A phenylalanine on a loop is the landmark of this site on a Rieske domain-containing protein from Alphaproteobacteria. The binder is a 118-residue nanobody, numbered sequentially rather than by an antibody scheme. All structures and binding outcomes here are computed, and none has been checked by experiment.

Target: MAWHAVAKAEDVAEGTVRAASAAGIMLALYRIDGAFYATSDVCTHAFALLSDGYLDGDCIECPIHQALFHVPTGEVRSEPASVPLKTYPIRLEGDTLMVEIAED

Starting nanobody: QVQLQESGGGLVQAGGSLRLSCAGSGRSLSTFALAWFRQAPGKEREFVSSISPSGRTLVYRDSVKGRFTIARDNAANAVYLQMNSLKPEDTAVYYCAAFDPRTARVYWGQGTQVTVSS

Co-folded model of the target and the binder:
Amino acid sequence: MAWHAVAKAEDVAEGTVRAASAAGIMLALYRIDGAFYATSDVCTHAFALLSDGYLDGDCIECPIHQALFHVPTGEVRSEPASVPLKTYPIRLEGDTLMVEIAED
Amino acid sequence: QVQLQESGGGLVQAGGSLRLSCAGSGRSLSTFALAWFRQAPGKEREFVSSISPSGRTLVYRDSVKGRFTIARDNAANAVYLQMNSLKPEDTAVYYCAAFDPRTARVYWGQGTQVTVSS
Repeated sequence: MAWHAVAKAEDVAEGTVRAASAAGIMLALYRIDGAFYATSDVCTHAFALLSDGYLDGDCIECPIHQALFHVPTGEVRSEPASVPLKTYPIRLEGDTLMVEIAED
Repeated sequence: QVQLQESGGGLVQAGGSLRLSCAGSGRSLSTFALAWFRQAPGKEREFVSSISPSGRTLVYRDSVKGRFTIARDNAANAVYLQMNSLKPEDTAVYYCAAFDPRTARVYWGQGTQVTVSS
């Protein structure tokens, strides 16, 4: 387990999703009601990027087939998805967002 | 852990066809979702097409639907992109990607250049 710098907090605006990467993981970073979250950027229904989708409240909609996931938990909220998103611990150190990812 | 190598790119006239191949080594690709992305100079990398591990879910970028076909061959440890009716707008470096749903890791190939002349 290691912490990786992935973005500046100022670059992830409230109500937005932004792509990042670390340790071979494509990440989606979110700011929702002042809190930061991180999930896999790859939709579990299809290899498509959630950072290209639409954030509606605390749910992210995949741009391809409208699969919905609850961002804080990764839980599926609609078909066609059936597998939860992987989520990652995230913390703010100074102005920098840090995400914890398992080492190979 | 897994290495991907694209081939089949080149120069083709508009309206022509190319078939891209991506060969995997180091590990079987059978449990991976596989995708093609592309990047034109000065632009962000963009999704082109993907195929699920089972081969049952195929996804295409709207601008390539009906012209491009993705296919996987697990026995050959490979994924392909058949590109028909090519347009100058399809000019880009095309990258193969493999997503491991167990670890959420993505592995990238080195890319192959596709140039479509008008």

The nanobody initially surrounds that ring, target Phe47, with Ala33, Ala35, Phe37, Ser50, Ala97 and Phe99, while CDR3 also reaches target Gly24, Met26 and Asp104. Every mutation below is in the nanobody and is judged against the baseline, the best design so far.

Tryptophan in place of Ala97, in CDR3, probably leaves predicted binding about as tight. The larger ring keeps target Phe47 and adds Met26 and Val42, but the pose shifts. Binder Ala35 and Phe37 lose the target ring, and Ser50 moves its hydrogen bond from the backbone of target Phe47 to that of Ala46. Gains and losses seem to cancel, and the baseline stays.

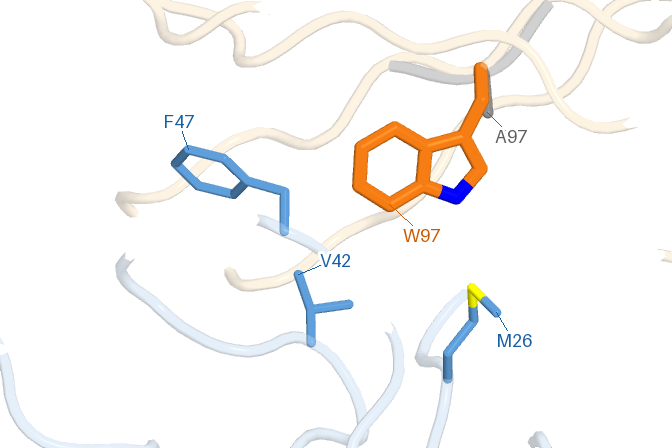
Tryptophan in place of Ala97 near target Met26, Val42 and Phe47, with the old side chain gray, the new one orange and target residues blue. Dashes in these pictures mark polar contacts in a single prediction; the discussion ignores those that don't recur across predictions.

With methionine in place of Ala97 and valine in place of Arg105, predicted binding drops sharply. No reliable pose emerges. Valine cannot form arginine's salt bridge to target Asp104, and methionine adds bulk beside target Phe47, so either could be responsible.

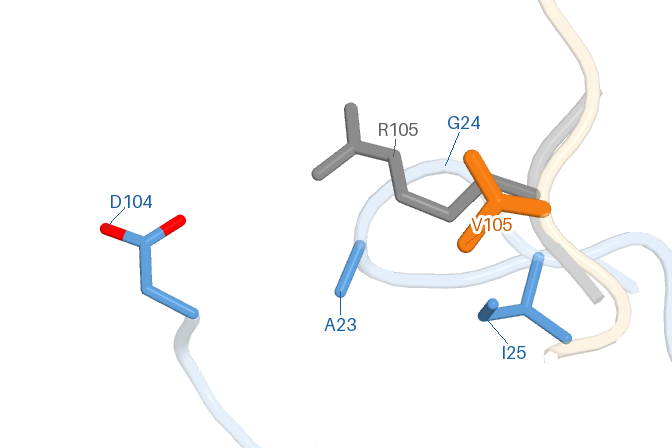
Valine in place of Arg105, with target Ala23, Gly24, Ile25 and Asp104.

The variant carrying serine in place of Arg102 and threonine in place of Val106 is predicted to outperform the baseline. Position 102 has no consistent target contact either way. Threonine, branched like valine, keeps the backbone hydrogen bond to target Gly24 and the packing against Met26. Binder Arg105 gains a hydrogen bond to the backbone of target Ala23, so CDR3 may be better seated. Both mutations carry forward.

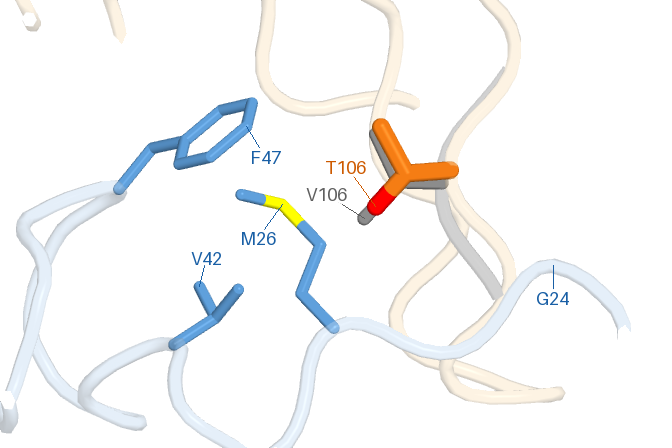
Threonine in place of Val106, with target Gly24, Met26, Val42 and Phe47.

Tyrosines in place of Leu34 and Ser50 leave modelled binding much weaker. Leu34, in CDR1, only grazed target Phe47, whereas Ser50, in CDR2, both packed against it and hydrogen-bonded to its backbone. The variant has no dependable pose, and crowding is a plausible cause.

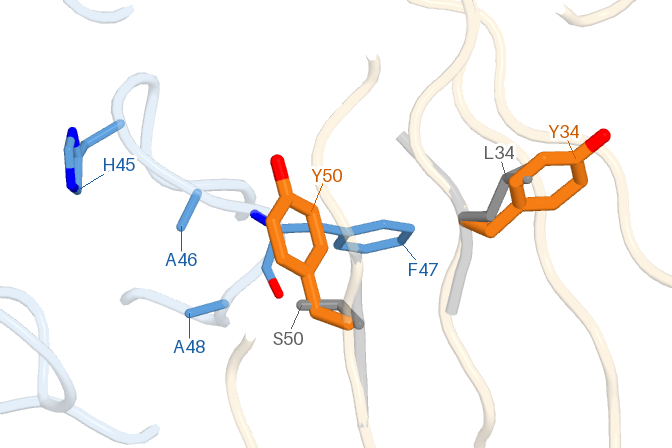
Tyrosines in place of Ser50 and Leu34, laid onto the earlier pose beside target His45, Ala46, Phe47 and Ala48.

Put glycine in place of Ser50 and tyrosine in place of Arg105, and expected binding falls steeply. Glycine loses the hydrogen bond and hardly reaches target Phe47. Tyrosine lies against target Gly24 and Ile25 but gives up arginine's bonds to Ala23 and Asp104. Binder Ala104 picks up target Lys86, apparently too little to offset the missing polar anchors.

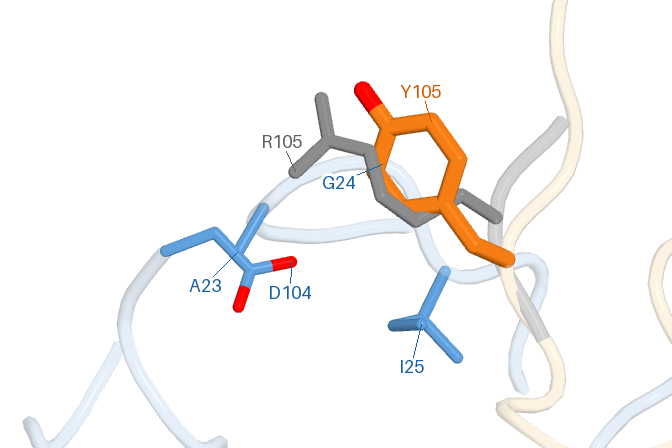
Tyrosine in place of Arg105, with target Ala23, Gly24, Ile25 and Asp104.

A variant with tyrosines in place of Ala35 and Ala97 falls far short of the baseline in predicted binding. Both alanines lined the space for target Phe47. No convincing pose remains, perhaps because the added rings fill the room it needs.

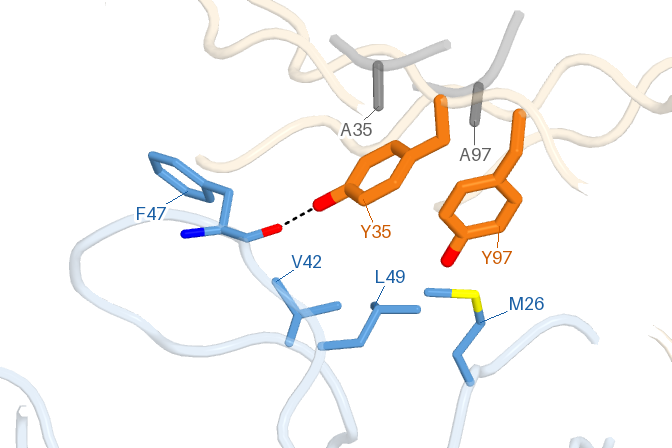
Tyrosines in place of Ala35 and Ala97, with target Met26, Val42, Phe47 and Leu49.

Methionines in place of Phe99 and Arg105 leave computed binding much looser. Position 99 still packs against target Val42 and Phe47. Position 105 now meets only target Gly24, losing Ala23, Ile25 and the salt bridge to Asp104. That makes the lost arginine the likelier cause, though it isn't tested alone.

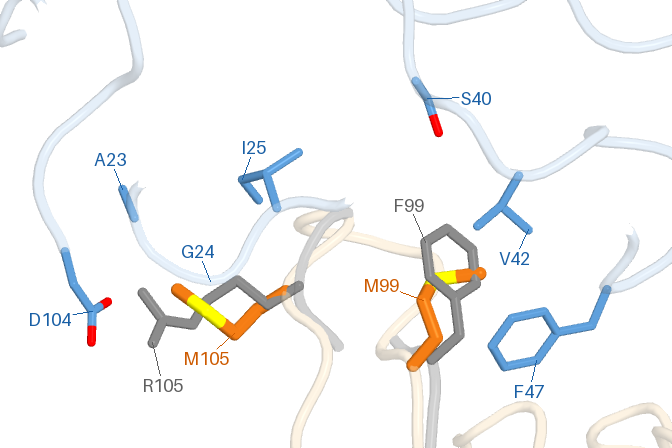
Methionines in place of Arg105 and Phe99, with target residues including Gly24, Val42, Phe47 and Asp104.

If asparagine goes in place of Ser50 and lysine in place of Val59, predicted binding goes down a long way. The pose becomes too uncertain to read. Asparagine may be too large for serine's spot, while lysine brings a charge to CDR2's hydrophobic contact with target Ile64.

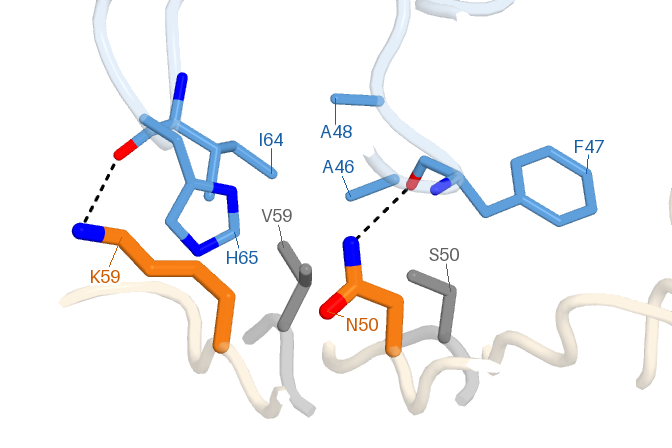
Asparagine in place of Ser50 and lysine in place of Val59, with target Ala46, Phe47, Ala48, Ile64 and His65.

The nanobody carrying just lysine in place of Ser50 is expected to bind far less well than the baseline. This mutation alone costs it a trustworthy pose. A long, charged chain presumably cannot fit where a small hydroxyl met the backbone of target Phe47.

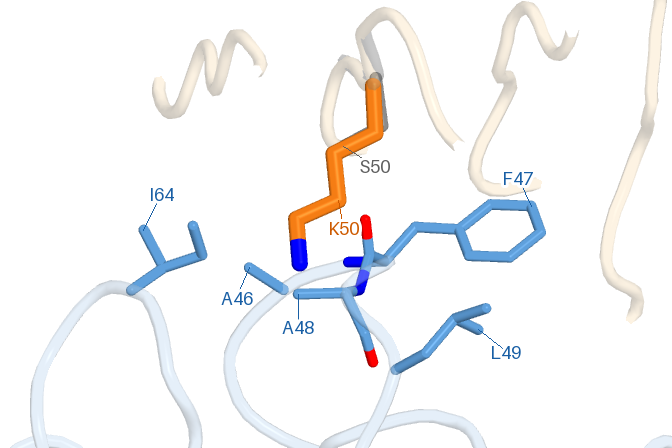
Lysine in place of Ser50, laid onto the earlier pose beside target Ala46, Phe47, Ala48, Leu49 and Ile64.

Histidine in place of Phe99 leaves predicted binding tighter. It packs against target Val42 and Phe47 just as phenylalanine did, so the contacts don't explain the gain. A smaller, more polar ring may simply suit this spot. His99 joins the baseline.

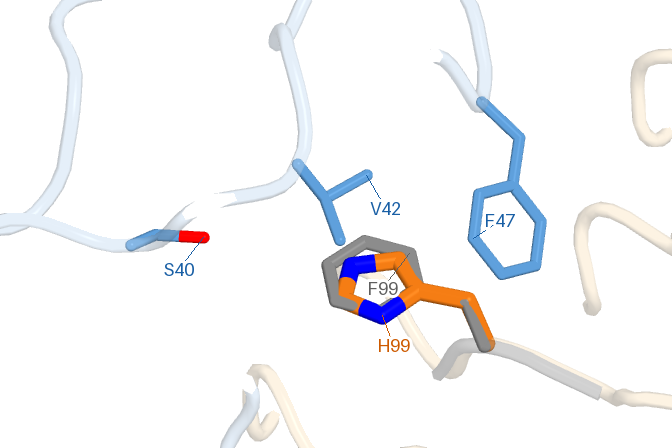
Histidine in place of Phe99, with target Ser40, Val42 and Phe47.

With glycine in place of Ser50 and serine in place of His99, modelled binding drops heavily. Glycine again forfeits the hydrogen bond and most of its contact with target Phe47. Ser99 still touches that ring but no longer reaches target Val42, so both mutations thin the interface.

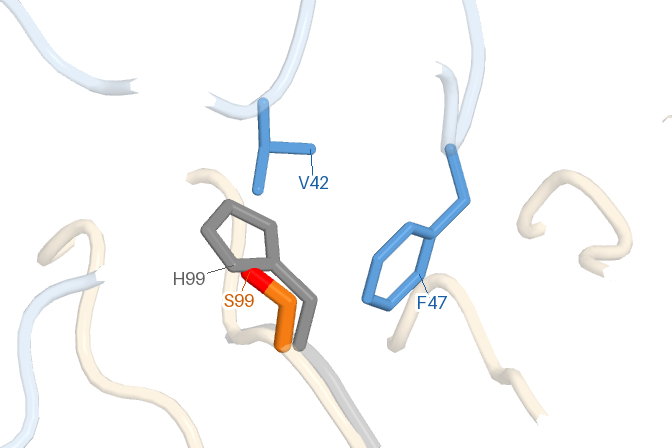
Serine in place of His99, with target Val42 and Phe47.

A variant with isoleucine in place of Ala35 and tyrosine in place of Ala97 trails the baseline widely in predicted binding. Isoleucine keeps target Phe47, but tyrosine trades it for Met26. Binder Phe37 also loses the ring, and Ser50 bonds to target Ala46 instead. Trp97 caused a similar rearrangement without penalty, but it held on to the target ring and reached Val42, which may be the difference.

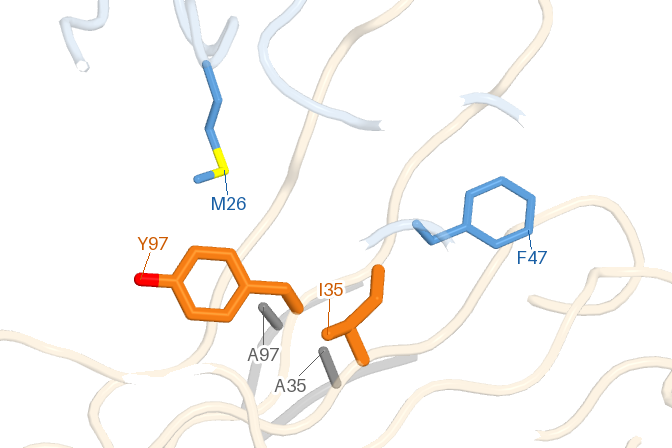
Tyrosine in place of Ala97 and isoleucine in place of Ala35, with target Met26 and Phe47.

Alanine in place of Pro53 and leucine in place of Ala104 leave computed binding stronger. Position 53, in CDR2, has no lasting target contact before or after. Ala104 only brushed target Gly24, Ile25 and Tyr88, whereas leucine packs against Lys86, plausibly along its hydrocarbon stem. That is the visible gain, but the mutations aren't separated, and both enter the baseline.

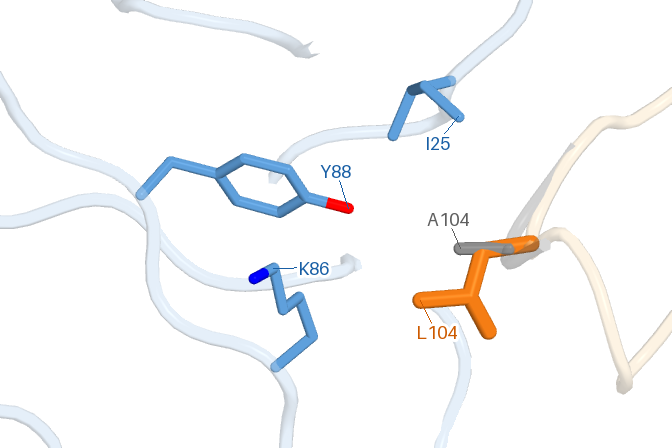
Leucine in place of Ala104, with target Ile25, Lys86 and Tyr88.

If tyrosine goes in place of His99 and arginine in place of Thr103, expected binding goes down. Tyrosine keeps target Val42 and Phe47, and arginine loses threonine's faint touch on target Ile25. Such small contact changes explain little, though a larger ring at 99 may fit less well.

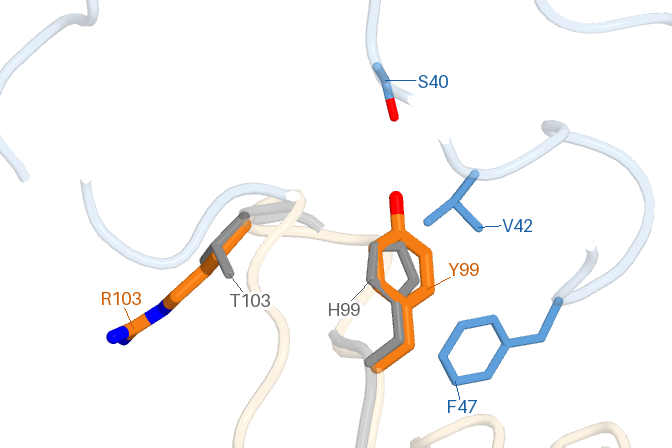
Tyrosine in place of His99 and arginine in place of Thr103, with target Ser40, Val42 and Phe47.

The variant carrying glutamate in place of Ala35 and phenylalanine in place of His99 is predicted to underperform the baseline by a wide margin. It finds no credible pose. Earlier designs docked with Phe99, so suspicion falls on glutamate, which would bury a charge against target Phe47.

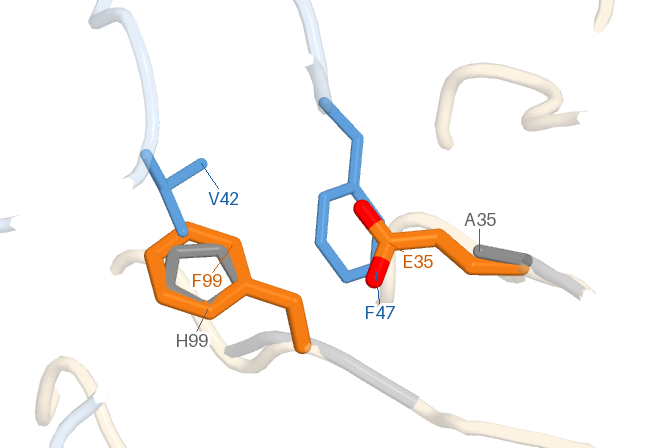
Phenylalanine in place of His99 and glutamate in place of Ala35, laid onto the earlier pose beside target Val42 and Phe47.

Aspartate in place of Ser50 and methionine in place of Ala97 leave predicted binding far weaker. Both original residues touched target Phe47, and the model cannot place the variant with confidence. Added charge, added bulk or both could be at work.

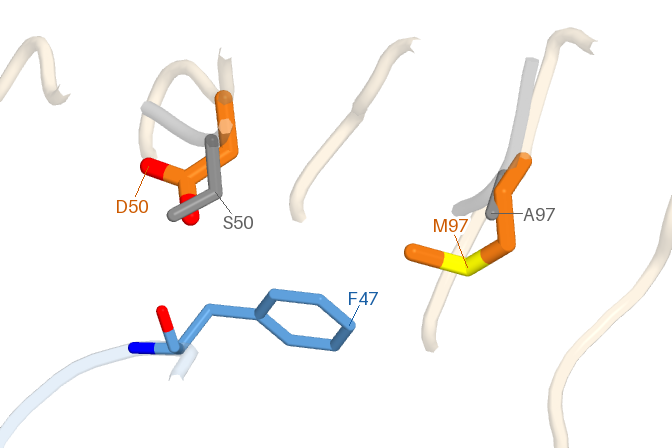
Aspartate in place of Ser50 and methionine in place of Ala97, with target Phe47.

With only aspartate in place of Ser50, modelled binding falls sharply. Aspartate still packs against target Phe47, but the backbone hydrogen bond is gone. A carboxylate cannot donate a hydrogen bond as serine can, and it is probably costly to bury beside an aromatic ring.

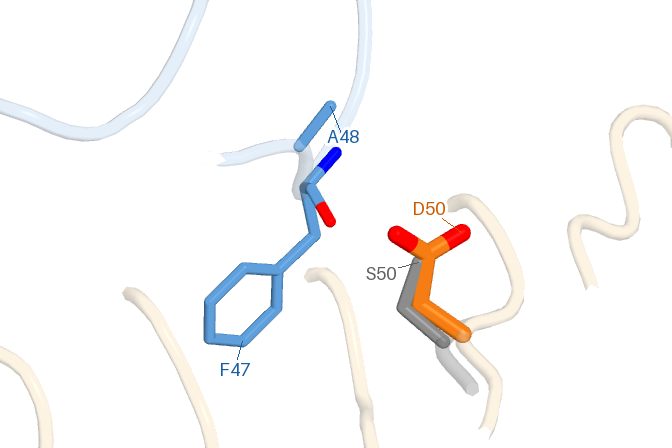
Aspartate in place of Ser50, with target Phe47 and Ala48.

The best design overall carries Ala53, His99, Ser102, Leu104 and Thr106. It has a confidently modelled interface and is predicted to bind far better than the start.

Final nanobody: QVQLQESGGGLVQAGGSLRLSCAGSGRSLSTFALAWFRQAPGKEREFVSSISASGRTLVYRDSVKGRFTIARDNAANAVYLQMNSLKPEDTAVYYCAAHDPSTLRTYWGQGTQVTVSS

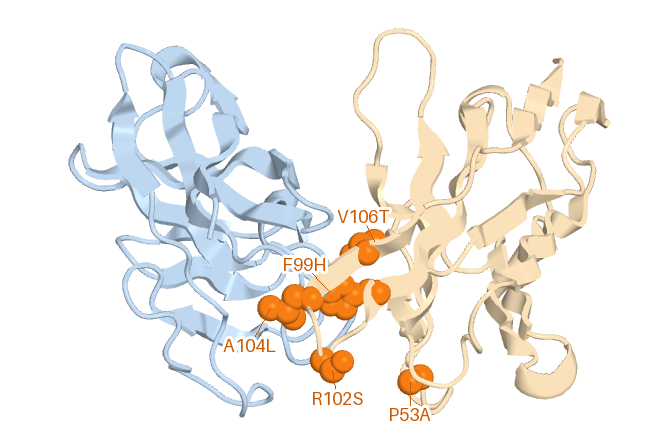
The whole final complex, with the target pale blue, the binder pale orange and side chains that differ from the start as orange spheres.

The predictions favor a roomy, uncharged pocket for target Phe47, lined by binder Ala33, Ala35, Phe37 and Ala97, with Ser50 bonding to the target backbone and a compact ring, preferably histidine, at 99. Around it, they favor keeping Val59 against target Ile64 and Trp108 against Met26. In CDR3, the preferred combination is Leu104 against target Lys86, Arg105 reaching target Ala23 and Asp104, and Thr106 pairing with the backbone of target Gly24.

They argue against replacing Ser50 or Arg105 and against bulk or charge at 35, although only Ser50 is tested on its own. Enlarging position 97 is at best neutral.